# Design review: a minibinder against a DUF4404 protein

The target is a DUF4404 domain-containing protein from Gammaproteobacteria, possibly a single domain of it. Its site is a mostly helical surface, with hydrophobic side chains bordered by charged and polar ones.

Target sequence: MSKTVHENLIDLQYQLKHARNNKEANKAHIEALADTIHNQLKLDEIAHEPDMSMVEELGLAVGEFEQDHPRLAATLKSILLTFHNIGI

Starting binder, 90 residues: MIFEMESEYEVEEAKLLFYATAFIIKELLRRKGRRPYVYIEEEDEETGTFKARIEAYRNGRLVDTFYIEFVYDEDEEEVILRIRIERRRH

The predicted pose of the binder on its target:
Amino acid sequence: MSKTVHENLIDLQYQLKHARNNKEANKAHIEALADTIHNQLKLDEIAHEPDMSMVEELGLAVGEFEQDHPRLAATLKSILLTFHNIGI
Amino acid sequence: MIFEMESEYEVEEAKLLFYATAFIIKELLRRKGRRPYVYIEEEDEETGTFKARIEAYRNGRLVDTFYIEFVYDEDEEEVILRIRIERRRH
Repeated sequence: MSKTVHENLIDLQYQLKHARNNKEANKAHIEALADTIHNQLKLDEIAHEPDMSMVEELGLAVGEFEQDHPRLAATLKSILLTFHNIGI
Repeated sequence: MIFEMESEYEVEEAKLLFYATAFIIKELLRRKGRRPYVYIEEEDEETGTFKARIEAYRNGRLVDTFYIEFVYDEDEEEVILRIRIERRRH
């Protein structure tokens, strides 16, 4: 069963939240998050139910990540805002 | 060019940002009714170069291409990551 866009965002939010709440939020943890996202990119699955609030949900997840990784969160937020503003 | 920045990131941070950027674009395109295809064109940690291209189709026709480029620029004491994202409409 293919994951929806919403489910993919929840998975990403969960991974970001766990990095924030873990004392081992370090180089190895960042590498594991990168690997997780890389694997999601490789999945050639069709989103079944688009969610209009995905940018807002990702923004909330980034806000929660900001405590532990403020520079990374700021960059992701800038990228999200860029795409939101151009309306792709 | 729709996004450009420079920052000091370690390689693992750059990879996270690179994959997250591609993921964000892919998912946003899908939500707008496009069919995205993500191509990782370069992943070279030794040269510090990461490149991807995302094609967006609608009704079987290519309508947009996005180019993601993360390239390290090294000088004597500093390694700076340049992030560039471009959009080409068809």

The binder's first helix initially lies against target residues including Ile30, Ile37, Leu41, Leu72 and Phe83, while its first strand follows the target helix from Arg71 to Phe83. Structures and outcomes alike are computed, not measured, with each effect drawn from a comparison of predicted interfaces. Every design is made from, and judged against, the best one so far, called the reference.

## 1. E12Y, E13L, L16Q and E27D

These four helix mutations rank far worse and are dropped. In the reference, binder Glu12 and Leu16 share target Ile30, Glu13 meets target Leu72, and Glu27 reaches target Val5. The variant has no reliable pose. Polar glutamine may suit Leu16's hydrophobic surroundings poorly, but its effect is not isolated.

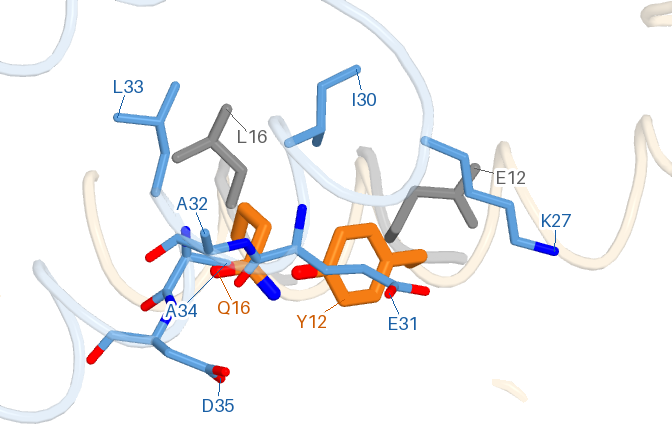
E12Y and L16Q overlaid on the reference pose near target Ile30, Glu31 and Ala34, with old side chains gray, new ones orange and target residues blue. Dashes in these pictures mark polar contacts in a single prediction; only those that persist from model to model count as bonds in the text.

## 2. K15A, Y19I, L28D and E43K

Predicted affinity decreases sharply with this set, so the reference stands. Binder Tyr19 normally rests on target Ala34, Ile37 and Leu41 and hydrogen-bonds to His38, a bond isoleucine cannot make. Binder Asp28 also puts charge where leucine meets target Met54, Phe83 and Ile88. Either could matter more than the marginal contacts of binder Lys15 and Glu43, though the new pose is uncertain.

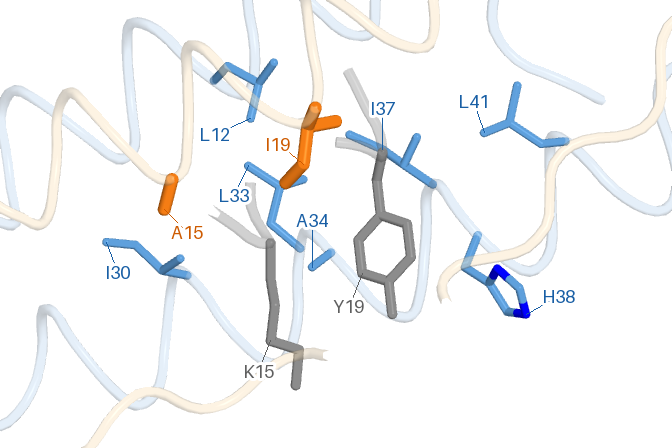
Y19I and K15A beside target Ala34, Ile37, His38 and Leu41.

## 3. E8D, R31F and I85L

This trio is predicted to be harmless, but without a gain it is not kept. Binder Asp8 trades a backbone hydrogen bond to target Arg71 for a salt bridge. Binder Phe31 retains target Met54 but gives up Pro50, Asp51 and Met52. Binder Leu85 still covers target Ile79 and Phe83, and binder Ile2 picks up target Ile86, so gains and losses may cancel.

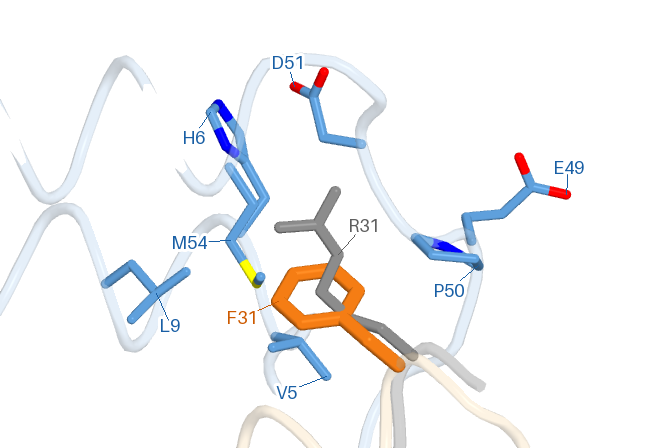
R31F near target Pro50, Asp51 and Met54.

## 4. E12K, T21K, I24M and L29I

The combination ranks worse and is set aside. Lysine at binder position 12 should relieve repulsion from target Glu31, but lysine at 21 brings charge to a contact with target Ile79. The other mutations reshape side chains touching target Leu80 and Ile88. With no dependable pose, these effects cannot be separated.

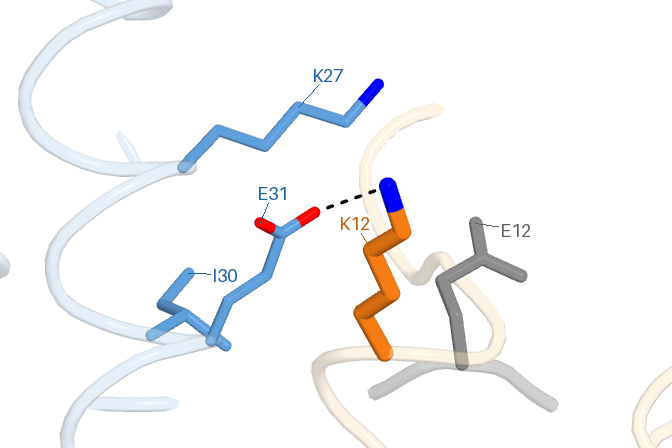
E12K beside target Lys27, Ile30 and Glu31.

## 5. S7D, E8K, L17F and R35A

Together these are predicted to be harmful and are discarded. In the reference, binder Ser7 and Glu8 hydrogen-bond to target Arg71, Arg35 pairs with target Asp44, and Leu17 fits among target Leu72, Thr75 and Leu76. Alanine cannot keep the salt bridge and phenylalanine may crowd the leucine's space, but the variant's contacts are unresolved.

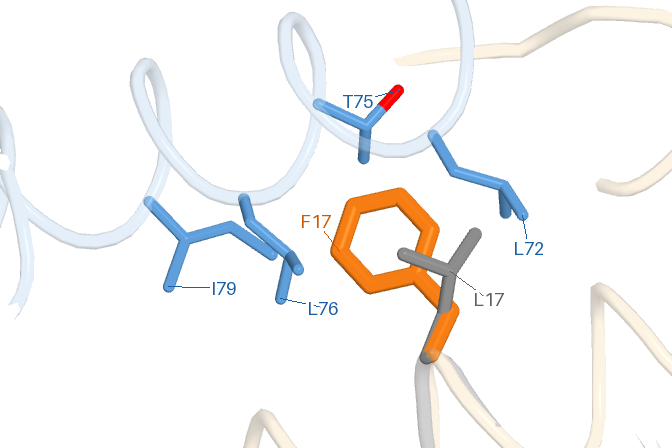
L17F superimposed on the reference pose, with target Leu72, Thr75, Leu76 and Ile79.

## 6. E13P

On its own, E13P ranks far worse and is rejected. Binder Glu13 lies against target Leu72, whereas the proline variant cannot be placed confidently. Proline lacks the amide hydrogen used in helical hydrogen bonding, so it plausibly distorts the binder's main interface helix.

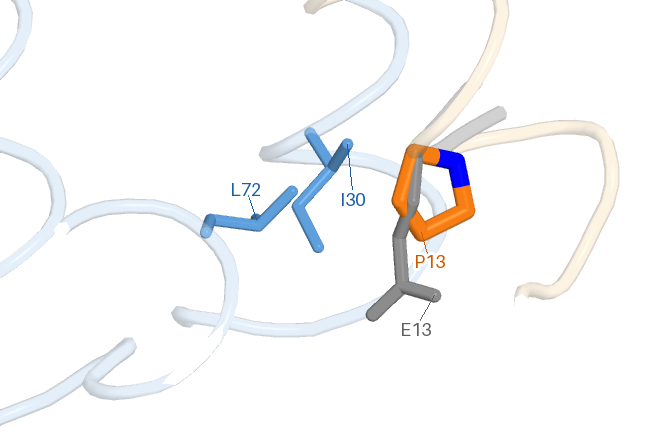
E13P laid onto the reference pose near target Ile30 and Leu72.

## 7. E8P

Predicted affinity is essentially unchanged by E8P, and the reference stays. Binder Glu8, in the first strand, makes a backbone hydrogen bond to target Arg71, which proline only grazes. That bond appears dispensable.

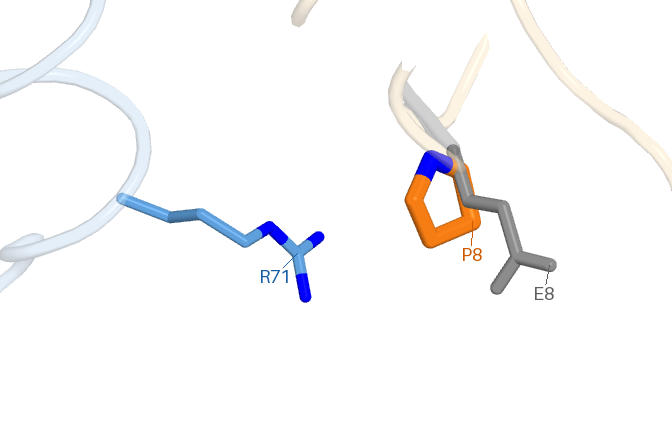
E8P next to target Arg71.

## 8. Y9K, L16F, K26S and R31H

This design is predicted to be very harmful and goes no further. It removes binder Tyr9, which hydrogen-bonds to target Thr75 and the Arg71 backbone, and enlarges Leu16 against target Ile30, Leu33 and Ala34. It also shortens binder Lys26 and Arg31, which reach the target backbone at Leu43 and Asp51. No trustworthy pose shows which change matters most.

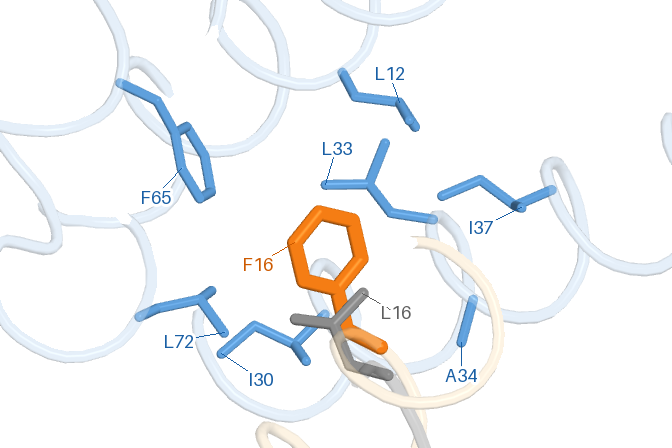
L16F among target Ile30, Leu33, Ala34 and Phe65.

## 9. F3L, E8N, Y19K and F23I

A large decrease in predicted affinity rules out this set. In the reference, binder Phe3 covers target Ser78, Ile79 and Thr82, while binder Tyr19 and Phe23 share target Ile37 and Leu41. Losing these broad aromatic surfaces seems a likelier cause than changing the tolerant position 8, although the new arrangement is uncertain.

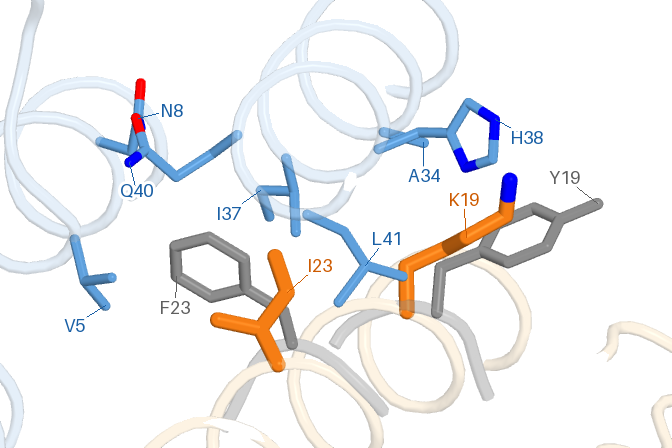
F23I and Y19K near target Ile37, His38, Gln40 and Leu41.

## 10. F3M, E13Y, L16F and F23E

These mutations rank far worse, leaving the reference in place. Glutamate at binder position 23 puts charge where a ring meets target Ile37 and Leu41. Binder positions 13 and 16 gain bulk near target Leu72 and Ile30, and position 3 loses its ring. Buried charge and crowding are both plausible, but no clear pose supports either.

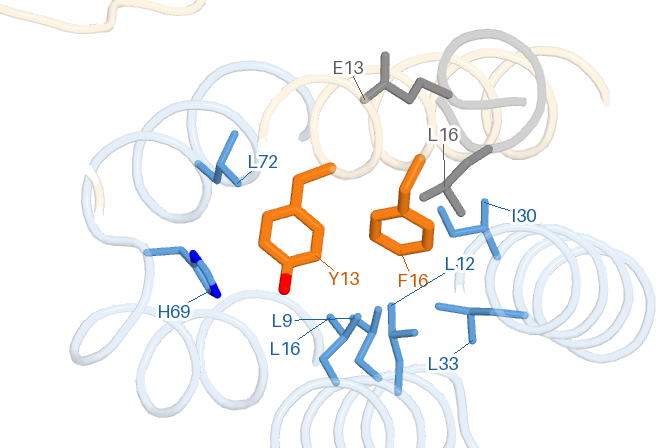
L16F and E13Y with target Ile30, Leu33, His69 and Leu72.

## 11. E13R, A20F and I25D

Predicted affinity decreases steeply, and none of the three is retained. Binder Ala20 only brushes target Ile37 and Leu76, yet there may be too little room for phenylalanine. Binder Asp25 replaces a hydrophobic partner of target Phe83, and Arg13 reverses the charge beside target Leu72. The variant finds no convincing placement.

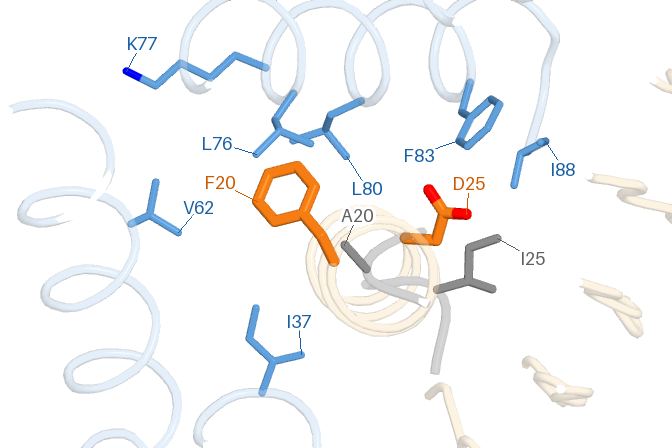
A20F and I25D near target Ile37, Leu76 and Phe83.

## 12. K15R

K15R is predicted to be helpful, and this design becomes the reference. Lysine at this binder helix position scarcely reaches target Ala34, while arginine forms a salt bridge with target Asp35. Its longer reach and broad charged group probably explain the gain. Elsewhere, binder Phe23 loses target Asn8, and binder Arg35 loses its salt bridge to target Asp44.

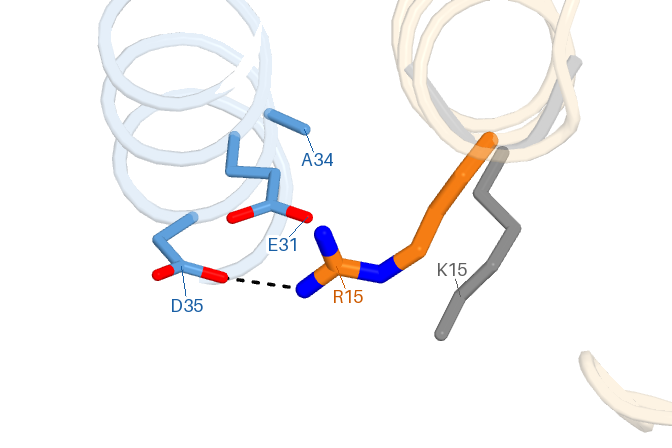
K15R beside target Glu31, Ala34 and Asp35.

## 13. M5R, R15K and I25V

This set ranks worse and is not adopted. Returning to binder Lys15 removes the salt bridge to target Asp35, a likely contributor given design 12. Binder Arg5 exchanges packing against target Thr75 for a hydrogen bond to Ser78, and binder Val25 keeps target Phe83. Added contacts from binder Ile2 to target Thr82 and binder Ile85 to target Ile79 apparently do not compensate.

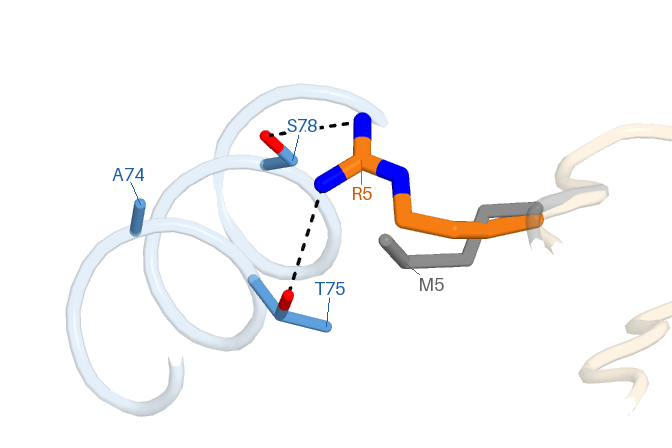
M5R near target Ala74, Thr75 and Ser78.

## 14. Y9Q, E12D, A22W and F23D

The four are predicted to be strongly harmful and are dropped. Binder Phe23 now sits among target Ile37, Gln40, Leu41 and Met54, a largely nonpolar setting that should disfavor aspartate. Binder Trp22 may crowd target Leu41, Gln9 lacks the ring that lies on target Arg71, and Asp12 has less reach toward target Lys27. The pose is too uncertain to apportion blame.

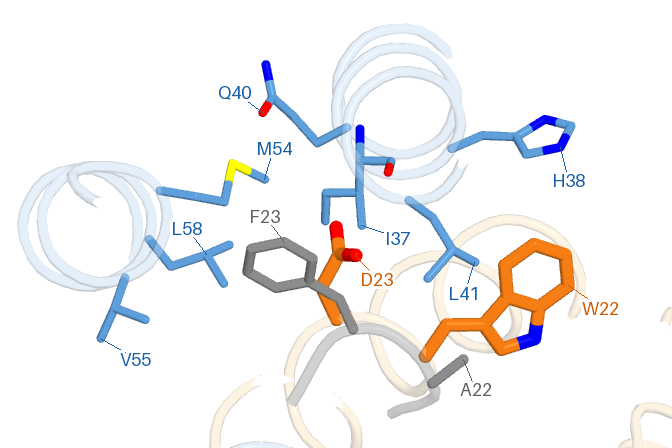
F23D and A22W overlaid on the reference pose, with target Ile37, Leu41 and Met54.

## 15. F3L

With F3L alone, predicted affinity decreases, so phenylalanine stays. Its ring, on the binder's first strand, spans target Ser78, Ile79 and Thr82, while leucine reaches only Ile79. Hydrophobicity alone seems insufficient here, and breadth across the target helix probably matters.

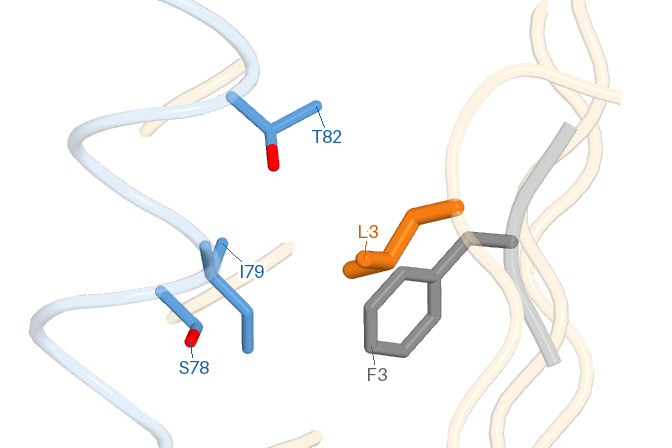
F3L against target Ser78, Ile79 and Thr82.

## 16. S7A, L28R and Y39E

This design ranks better, and all three mutations enter the reference. Binder Leu28 touches target Phe83 and Ile88; arginine gives up Phe83 but stays against Ile88 and hydrogen-bonds to its backbone. A positive charge may suit this end of the target chain, though no design tests it alone. Binder Ala7 only skims target Arg71, and position 39 has no persistent contact before or after.

Elsewhere, binder Ile2 gains target Thr82 and binder Val38 loses target Leu41. Target Asp44 now meets binder Lys26 but also lies near the like-charged binder Glu27.

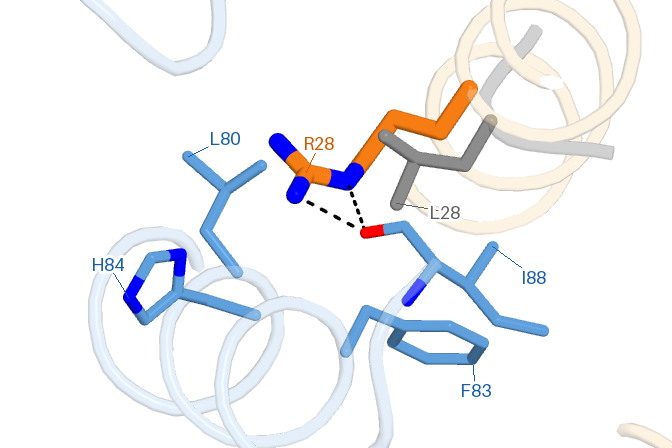
L28R near target Leu80, Phe83, His84 and Ile88.

## 17. E13F, L16A and A20G

These three rank far worse and are left behind. In the reference, binder Leu16 fills the space among target Ile30, Leu33, Ala34 and Phe65, and binder Ala20 touches target Leu76. Trimming both probably hollows the interface, glycine may loosen the helix, and binder Phe13 adds bulk beside target Leu72. No reliable pose confirms this reading.

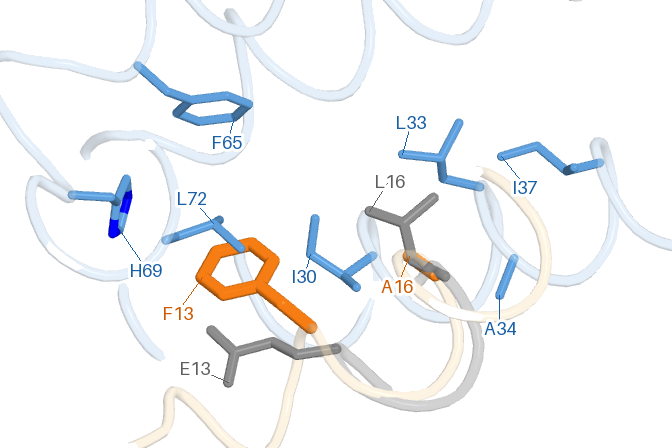
L16A and E13F with target Ile30, Leu33, Phe65 and Leu72.

## 18. T47I, G48V, F50L and L81T

Predicted affinity increases, making this the new reference. The mutations lie in the binder's third and fifth strands, and none has a lasting target contact before or after. Binder Glu13 gains a hydrogen bond to target His69, and binder Thr21 gains target Phe83 as Ile2 loses it. Binder Tyr9 settles onto target Thr75, giving up Leu72 and its bond to the Arg71 backbone. An adjustment of the binder's fold is possible, but the contacts give no direct explanation.

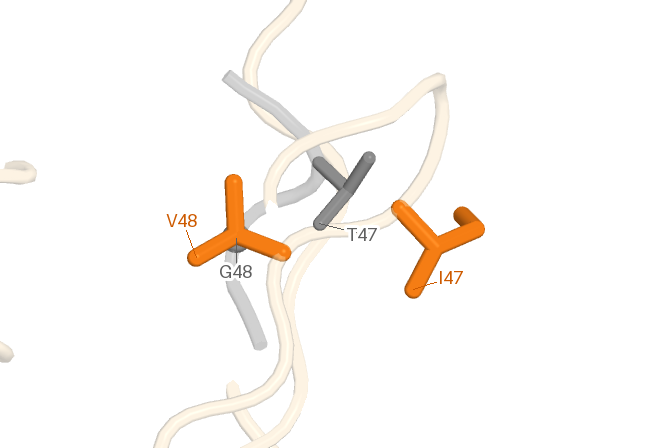
T47I and G48V, with no target residue near enough to draw.

## 19. Y9K, E10S, L16Q and I40F

This combination ranks far worse, and the reference holds. Binder Lys9 removes the ring against target Arg71 and Thr75, while Gln16 brings a polar amide to the patch around target Leu33. Binder Phe40 enlarges a side chain touching target Leu41, and Ser10 replaces one only marginally in contact. Lost packing is a reasonable guess, since the variant's pose is unresolved.

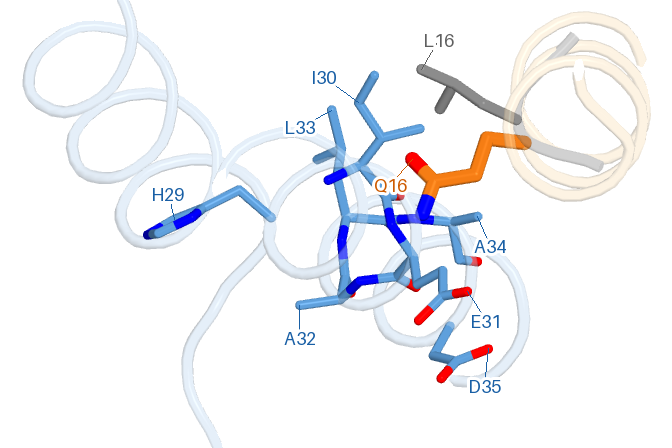
L16Q placed on the reference pose near target Ile30, Leu33 and Ala34.

## The resulting binder and the target's preferences

Design 18 is the best overall, ranking far better than the start with a confidently predicted interface. It carries S7A, K15R, L28R, Y39E, T47I, G48V, F50L and L81T.

Final sequence: MIFEMEAEYEVEEARLLFYATAFIIKERLRRKGRRPYVEIEEEDEEIVTLKARIEAYRNGRLVDTFYIEFVYDEDEEEVITRIRIERRRH

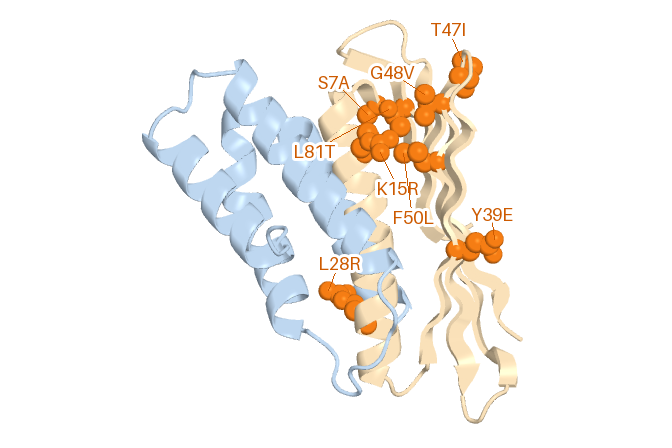
The final complex, with the target pale blue, the binder pale orange and side chains that differ from the start as orange spheres.

The predictions favor a binder helix with a continuous hydrophobic face. Binder Leu16 fits around target Leu33 and Phe65, Leu17 against target Leu72 and Leu76, and Ile24 and Ile25 against target Phe83. The rings of binder Tyr19 and Phe23 share target Ile37, with the tyrosine also bonding to target His38. On the first strand, binder Tyr9 bonds to target Thr75, and position 3 favors phenylalanine over leucine. Only that last preference is isolated; the rest draw on contacts and combined mutations.

At the edges, the predictions favor long polar side chains. Arginine outranks lysine at binder position 15, although its salt bridge to target Asp35 is not among the final contacts. Binder Arg28, reaching the backbone of target Ile88, and the strand mutations away from the interface are supported only as parts of their sets. Binder Glu13 suits target His69, while position 8 appears permissive.

The predictions disfavor proline at binder position 13 and, less certainly, resizing Leu16 or making it polar, changing the size of Ala20, and placing charge at positions 19, 21, 23 or 25.